A nanobody against a Parapedobacter response regulator receiver domain

A surface that mixes exposed hydrocarbon with polar and charged groups poses a double problem: a binder must cover the greasy parts while replacing the water it strips from the rest. The target here, a response regulator receiver domain-containing protein from Parapedobacter, presents such a surface across helix, strand and loop.

Target sequence: MNILIIEDEQLAVYMVSQQLRRLKPNAQIIGIKDSVASSVEWLTEHAAAPDLIIMDIGLADGQSFDIFDQTSVKCPVIFLTSHEEYALKAFALKNSLGYLLKPVKKEELEAALAKFDHMMEFFKYRQDVIV

Starting nanobody sequence: QVQLVESGGGLVQAGGSLRLSCAASGSIFSIYWMGWYRQAPGKQRELVAVILSSGITIYADSVEGRSTISSDNAKNTVYLQLSSLKPEDTAVYYCNADVTLASDPDYVYDYWGQGTQVTVSS

Modelled complex:
Amino acid sequence: MNILIIEDEQLAVYMVSQQLRRLKPNAQIIGIKDSVASSVEWLTEHAAAPDLIIMDIGLADGQSFDIFDQTSVKCPVIFLTSHEEYALKAFALKNSLGYLLKPVKKEELEAALAKFDHMMEFFKYRQDVIV
Amino acid sequence: QVQLVESGGGLVQAGGSLRLSCAASGSIFSIYWMGWYRQAPGKQRELVAVILSSGITIYADSVEGRSTISSDNAKNTVYLQLSSLKPEDTAVYYCNADVTLASDPDYVYDYWGQGTQVTVSS
């Protein structure tokens, strides 16, 4: 499972990375981006590379919601936030699996990853049946 | 490709000290973080200490106050000084680094060393 992390605070990146690897030992953190601009550039060239994006809402150059207006996001997204007021906007996005309040609790991240697993199993069964 | 080589392990008496070294070589790279994990027989691999490229250091509770992680960027080497060693510190100590390569700067790569045995006798 290939994961892109979009977060501008390096300690938060490290902590989330360790939680992800503990919960998903075969996961690869394939990219780390710290801004809307760098994320748009990366996703424009590598749109199909990640299976999951962990995305902080507040970035140095704006809100990560702006990424969706500037490039294609083709995989599920788990949002991170320090503020509850973004929940409705995060929920309205088609790719959203949910949002987590920082500091990220292991149990909440595990629950969000379980939703991802369930969704991926559902799509696999649908493809196998539709031939 | 990057290789990580650990050194400085061995047998030490309880209360003693040890300095582990991890030298990185190979492709040109930039570090996100570099540090040390350990695995005792029958246990999961656990964090010991990590240094982030910002200079922030993180220590496991079990070694806080008796360990120091440091880096020598000129030698691409990270050091772990352990003191007041206890029998429960007995484990294989692994170096880990997450980096970006100059040849592939859009991607993150995770590297592990082969490990060095630390044995603390009572």

Numbering is sequential along each chain and follows no antibody scheme. Initially, the binder's CDR2 meets target Q10, L11 and Y14 on a helix, while binder W33 in CDR1 spans from that helix to target I32 on a strand. CDR3 runs along the strand and also reaches target R21, W42 and H46.

In each round, a script mutates the incumbent, the best design so far. All structures and effects on binding come from computation, and none from experiment.

Round 1. Changing Y to N at position 32, in CDR1, is predicted to help binding. The tyrosine rests against target I32, whereas the asparagine makes a backbone hydrogen bond to target Q10. Elsewhere, binder V108 gains contact with target I29, binder D98 loses its salt bridge to target R21, and binder D106 stops packing against target W42. The smaller residue may let the loops settle differently. This variant becomes the incumbent.

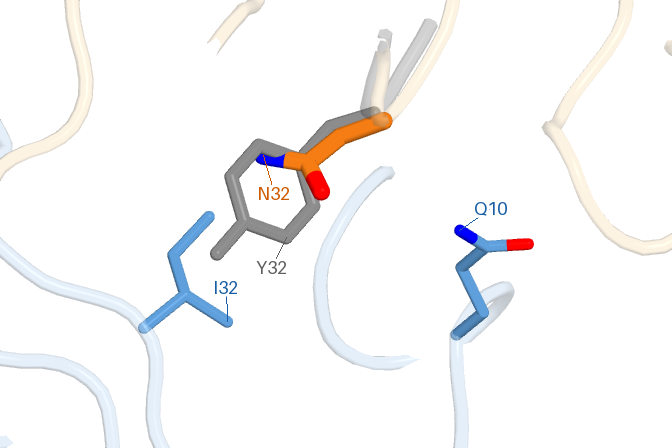
Y to N at position 32 beside target Q10 and I32, with the old side chain gray, the new one orange and target residues blue. Here and below, any dashes link polar atoms that lie close in one sampled model; the text follows the consensus of the predictions, so the two can differ.

Round 2. Applied to the incumbent, W to Y at position 33 with L to P at position 52 strongly disfavors modelled binding. The tryptophan covers target V13, Y14, S17 and I32, and the CDR2 leucine lies against target Q10 and Y14. The variant cannot be placed reliably. A smaller ring may cover too little, or proline may distort CDR2.

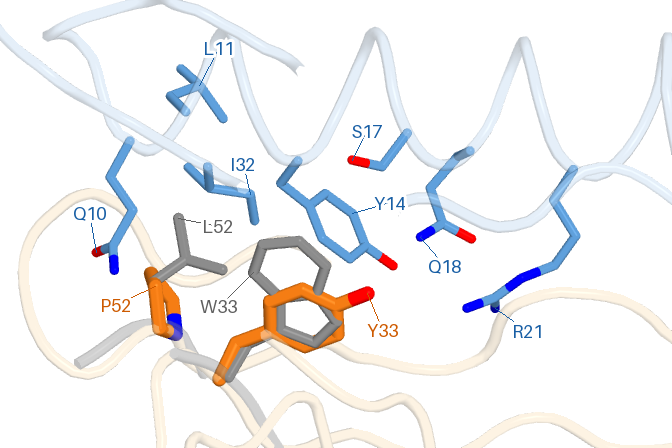
W to Y at position 33 and L to P at position 52, laid onto the incumbent's pose near target Q10, Y14, S17 and I32.

Round 3. With S to A at position 54 and D to E at position 106, predicted binding trails the incumbent's by far. The CDR2 serine hydrogen-bonds to target Q10, and the CDR3 aspartate to target W42 and H46. Alanine removes a hydroxyl and glutamate pushes the carboxylate outward, but no dependable structure shows which matters.

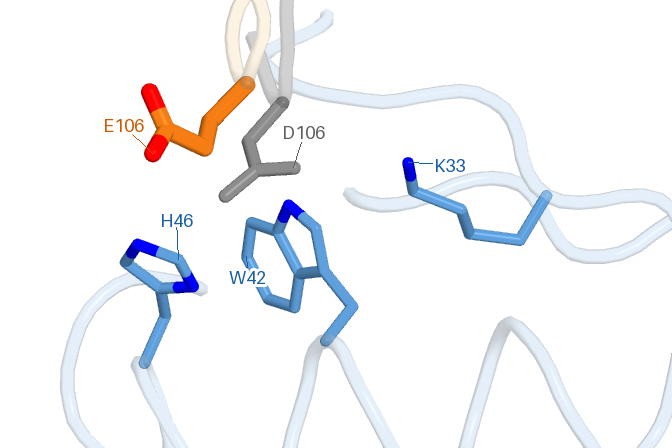
D to E at position 106, with target K33, W42 and H46.

Round 4. After S to E at position 54 and D to F at position 106, the binder is expected to show a large loss in affinity. Both positions keep their backbone hydrogen bonds, but their side-chain bonds to target Q10 and H46 give way to packing. Binder Y107 also loses its bond to target H46, although binder D98 regains target R21. Packing appears to be a poor substitute for these polar contacts taken together.

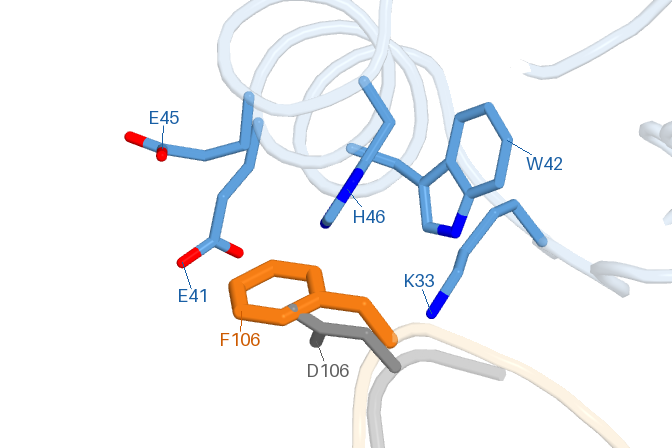
D to F at position 106, with target W42, E45 and H46.

Round 5. For Y to R at position 107, in CDR3, we would expect much weaker binding than the incumbent's. Tyrosine lies against target I30, W42 and H46 and hydrogen-bonds to the histidine. Of these, arginine retains only I30, adding a hydrogen bond to target Q28. Neighboring binder D106 trades its bonds to target W42 and H46 for a salt bridge with target K33. The new polar contacts apparently cannot repay the loosened hold on the aromatic patch.

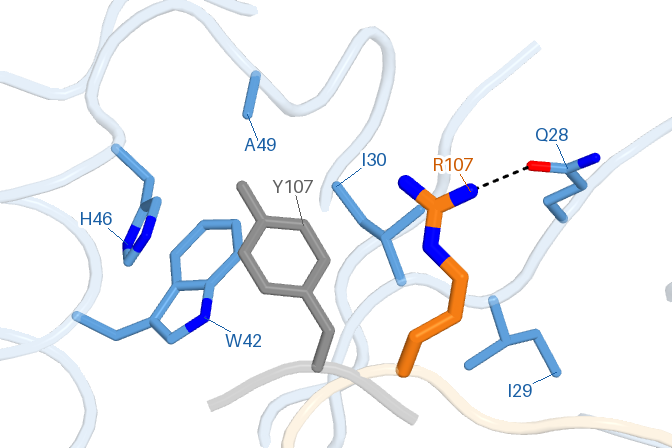
Y to R at position 107, with target Q28, I30, W42 and H46.

Round 6. Changing L to F at position 52 is predicted to hurt binding severely. Leucine fits against target Q10 and Y14, while the phenylalanine variant has no trustworthy placement. Both side chains are hydrophobic, so the likely difficulty is shape: a broad, rigid ring may not fit beside the helix.

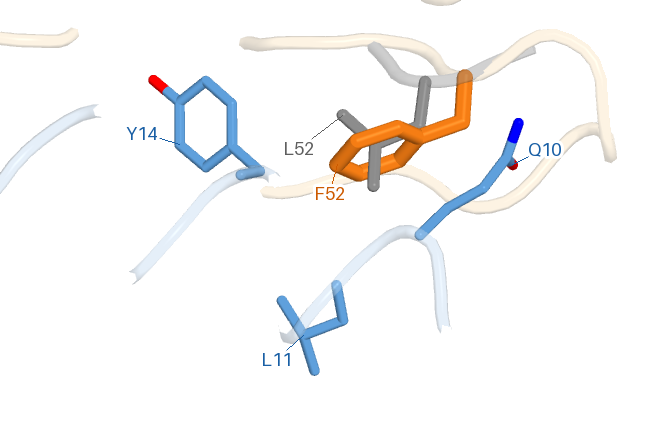
L to F at position 52, with target Q10, L11 and Y14.

Round 7. Applied to the incumbent, L to F at position 52 with S to N at position 54 strongly disfavors computed binding. Both original residues touch target Q10, and the new contacts are uncertain. Phenylalanine alone suffices for such a loss, as round 6 shows, and the asparagine does not rescue it.

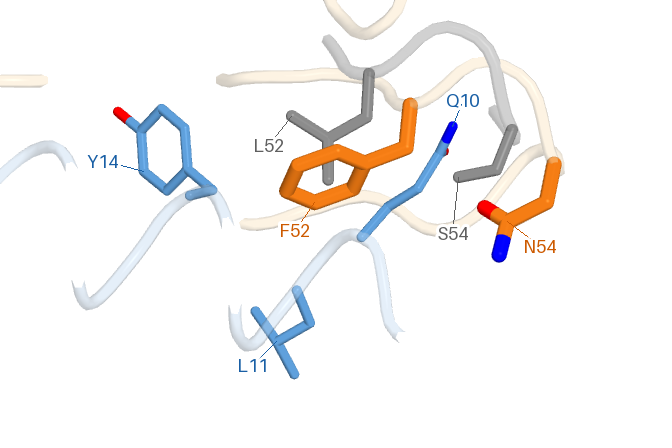
L to F at position 52 and S to N at position 54, with target Q10, L11 and Y14.

Round 8. With W to F at position 33 and V to S at position 108, modelled binding falls far behind the incumbent's. The CDR3 valine lies along target I29 through I32, and the tryptophan also reaches I32. No reliable complex emerges. Both mutations remove nonpolar surface, a plausible cause that cannot be assigned to either alone.

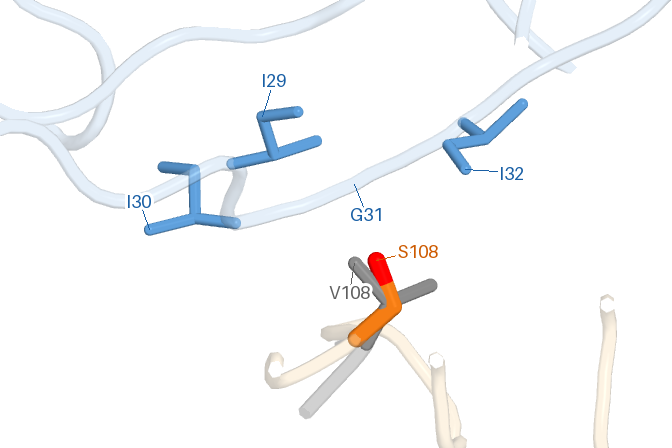
V to S at position 108, with target I29, I30, G31 and I32.

Round 9. After S to Y at position 53 and Y to V at position 107, predicted affinity drops steeply. The CDR2 serine hydrogen-bonds to target Q10, while the original tyrosine spans target I30, W42 and H46. The variant's position is unresolved, so crowding at the first site and insufficient reach at the second remain conjectures.

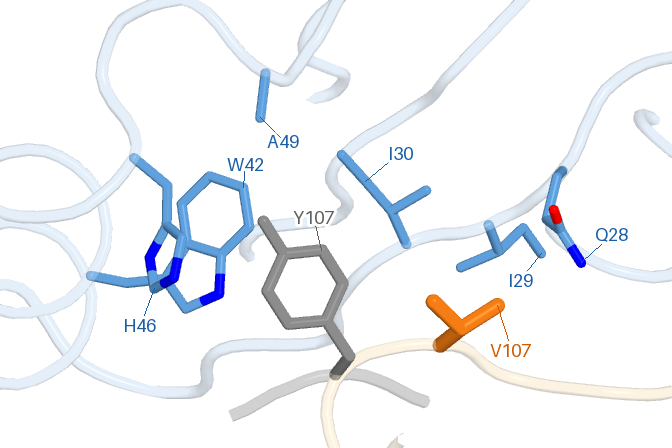
Y to V at position 107, with target I30, W42 and H46.

Round 10. For W to F at position 33 with S to L at position 54, we would expect far weaker binding. The pair shrinks the ring over the target helix and removes the hydroxyl beside target Q10, and no credible arrangement is found. Every replacement of binder W33 so far accompanies a large predicted loss, though always alongside another mutation.

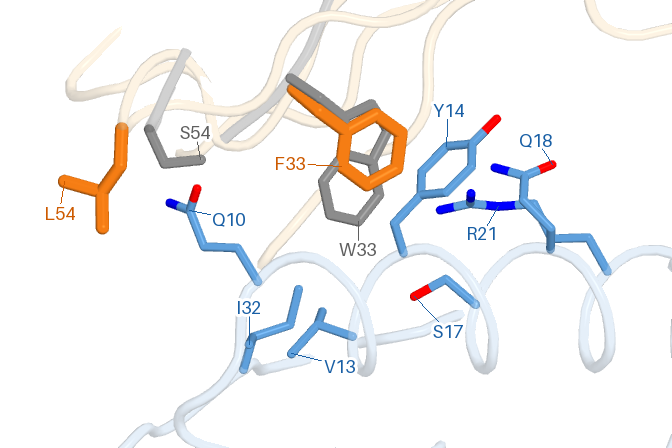
W to F at position 33 and S to L at position 54, with target Q10, V13, Y14, S17 and I32.

Round 11. Changing N to E at position 96 and Y to F at position 107, both in CDR3, is predicted to help binding. The asparagine only grazes target R21, whereas the longer, negatively charged glutamate forms a salt bridge with it. Phenylalanine gives up the hydrogen bond to target H46 but keeps the ring's packing and adds target A49. Either change could supply the gain, and both pass into the new incumbent.

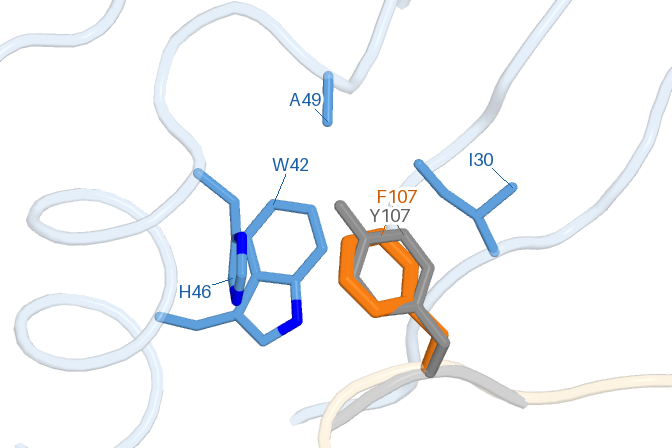
Y to F at position 107, with target I30, W42, H46 and A49.

Round 12. Applied to this incumbent, V to S at position 108 disfavors modelled binding. Serine preserves the main-chain pairing with target I30 and adds hydrogen bonds to the backbone of target I29 and G31. However, valine's packing along the strand disappears, and binder W33 loses target V13. The new bonds, which must compete with water, probably return less than hydrophobic burial does.

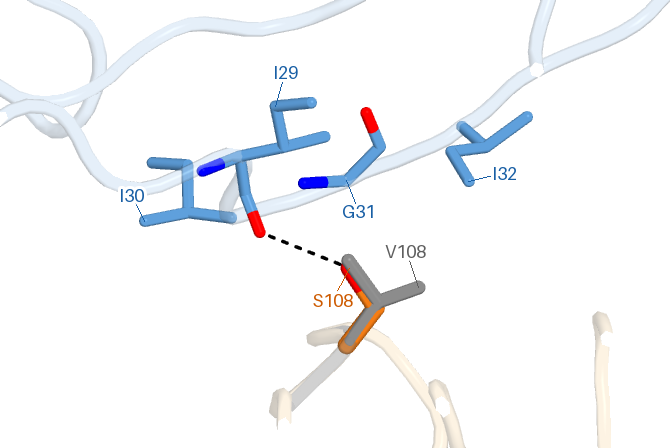
V to S at position 108, beside target I29 through I32.

Round 13. With S to E at position 103, predicted binding resembles the incumbent's. Neither residue at this CDR3 position touches the target consistently, so the added charge presumably stays in solvent. The mutation is not kept.

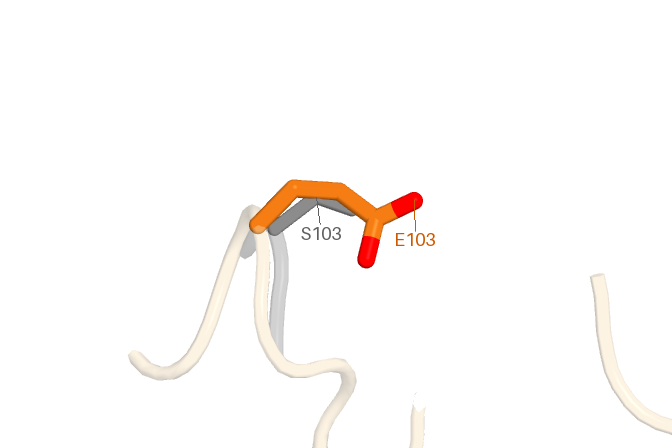
S to E at position 103, with no target residue near enough to draw.

Round 14. After I to T at position 28 and D to M at position 98, the binder is expected to gain affinity. Position 28, in CDR1, has no persistent target contact in either form. In CDR3, the aspartate merely brushes target I32, and methionine brushes target I29 and I32. An uncharged side chain may suit those isoleucines, but such faint contacts do not explain the gain. Both mutations are carried forward.

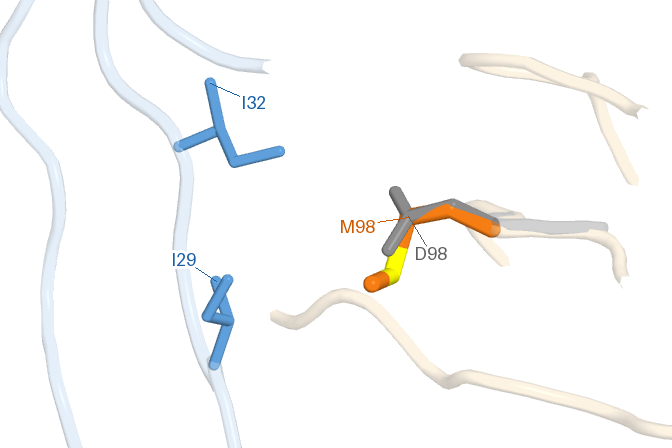
D to M at position 98, with target I29 and I32.

Round 15. For V to W at position 108, we would expect much weaker binding than the new incumbent's. The main-chain bond to target I30 survives, but packing narrows to target G31 and I32, and binder W33 loses its own contact with I32. The indole seems too bulky to lie along the strand as valine does.

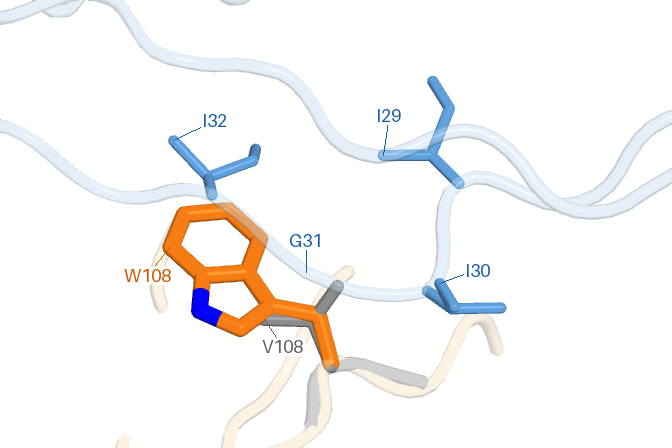
V to W at position 108, with target I29, I30, G31 and I32.

Round 16. Changing S to G at position 54 and F to G at position 107 is predicted to hurt binding. Position 54 keeps only its backbone bond to target Q10. Position 107 loses target W42 and H46 and scarcely reaches target I30, while binder W33 slips off target V13 and I32. The missing ring is a plausible cause, though the lost hydroxyl and added flexibility may contribute.

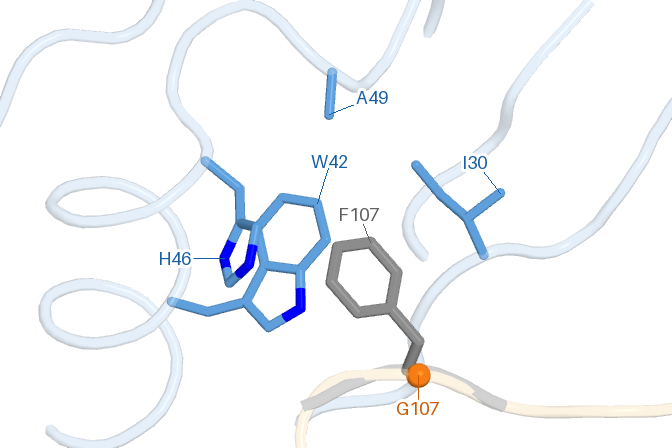
F to G at position 107, with target I30, W42, H46 and A49.

Round 17. Applied to the incumbent, S to G at position 53 with I to L at position 58 is neutral for computed binding. Glycine forfeits the hydrogen bond to target Q10, while leucine, also in CDR2, covers target L11 and Y14 as isoleucine does. The lost bond appears dispensable or offset by shifts in packing elsewhere. The incumbent stands.

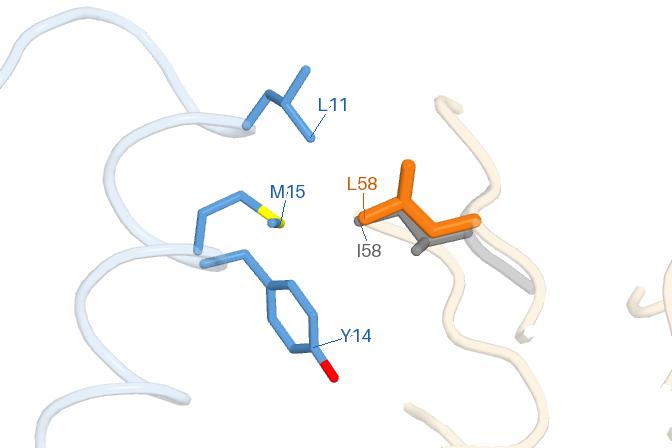
I to L at position 58, with target L11, Y14 and M15.

Round 18. With V to E at position 50 and S to H at position 54, modelled binding is close to the incumbent's. The CDR2 glutamate keeps valine's packing against target Y14 and hydrogen-bonds to it, while framework Y37 of the binder loses its bond to that residue. Histidine gives up serine's bonds to target Q10. Gains and losses may cancel, and neither mutation is kept.

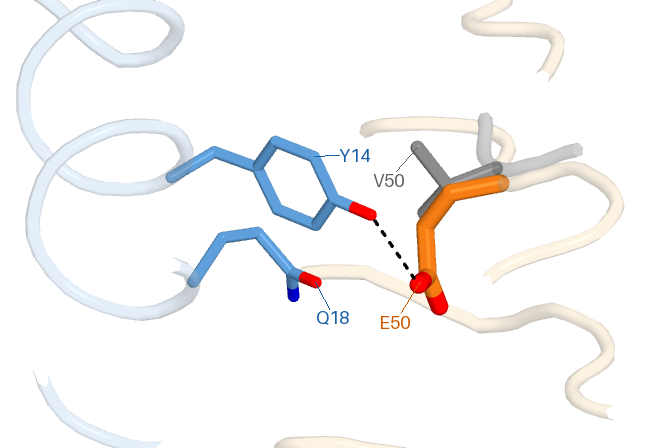
V to E at position 50, with target Y14 and Q18.

The best design overall is the incumbent from round 14, predicted to bind far better than the start. It carries I to T at position 28, Y to N at position 32, N to E at position 96, D to M at position 98 and Y to F at position 107.

Final sequence: QVQLVESGGGLVQAGGSLRLSCAASGSTFSINWMGWYRQAPGKQRELVAVILSSGITIYADSVEGRSTISSDNAKNTVYLQLSSLKPEDTAVYYCEAMVTLASDPDFVYDYWGQGTQVTVSS

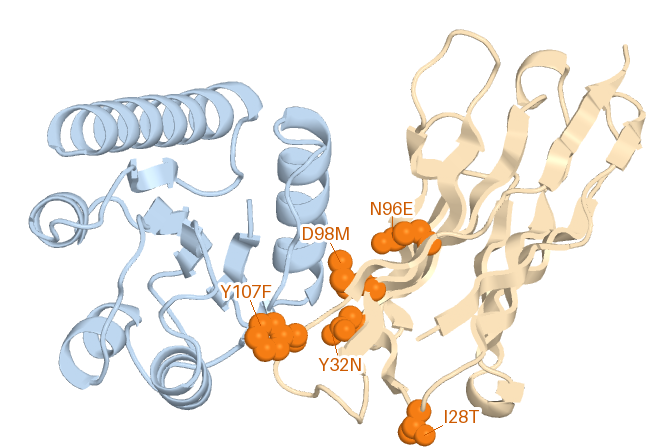
The final complex, with the target pale blue, the binder pale orange and side chains that differ from the start as orange spheres.

Along the target helix bearing Y14, the predictions favor a close hydrophobic cover from binder W33, L47, V50, L52 and I58. Polar groups border it: binder Y37 hydrogen-bonds to target Y14, Q18 and R21, and binder E96 and D110 pair their charges with that arginine. The binder's serines at positions 53 and 54 bond to target Q10, but each is replaceable in at least one combination.

Across the target's strand and aromatic patch, the predictions favor a compact nonpolar residue at binder position 108, an aromatic ring at 107, and retention of aspartate at 106 beside target H46. They also prefer asparagine to tyrosine at binder position 32. They argue against phenylalanine at 52, arginine at 107, and serine or tryptophan at 108. Replacing binder W33 or D106 looks risky as well, although that evidence comes only from paired mutations.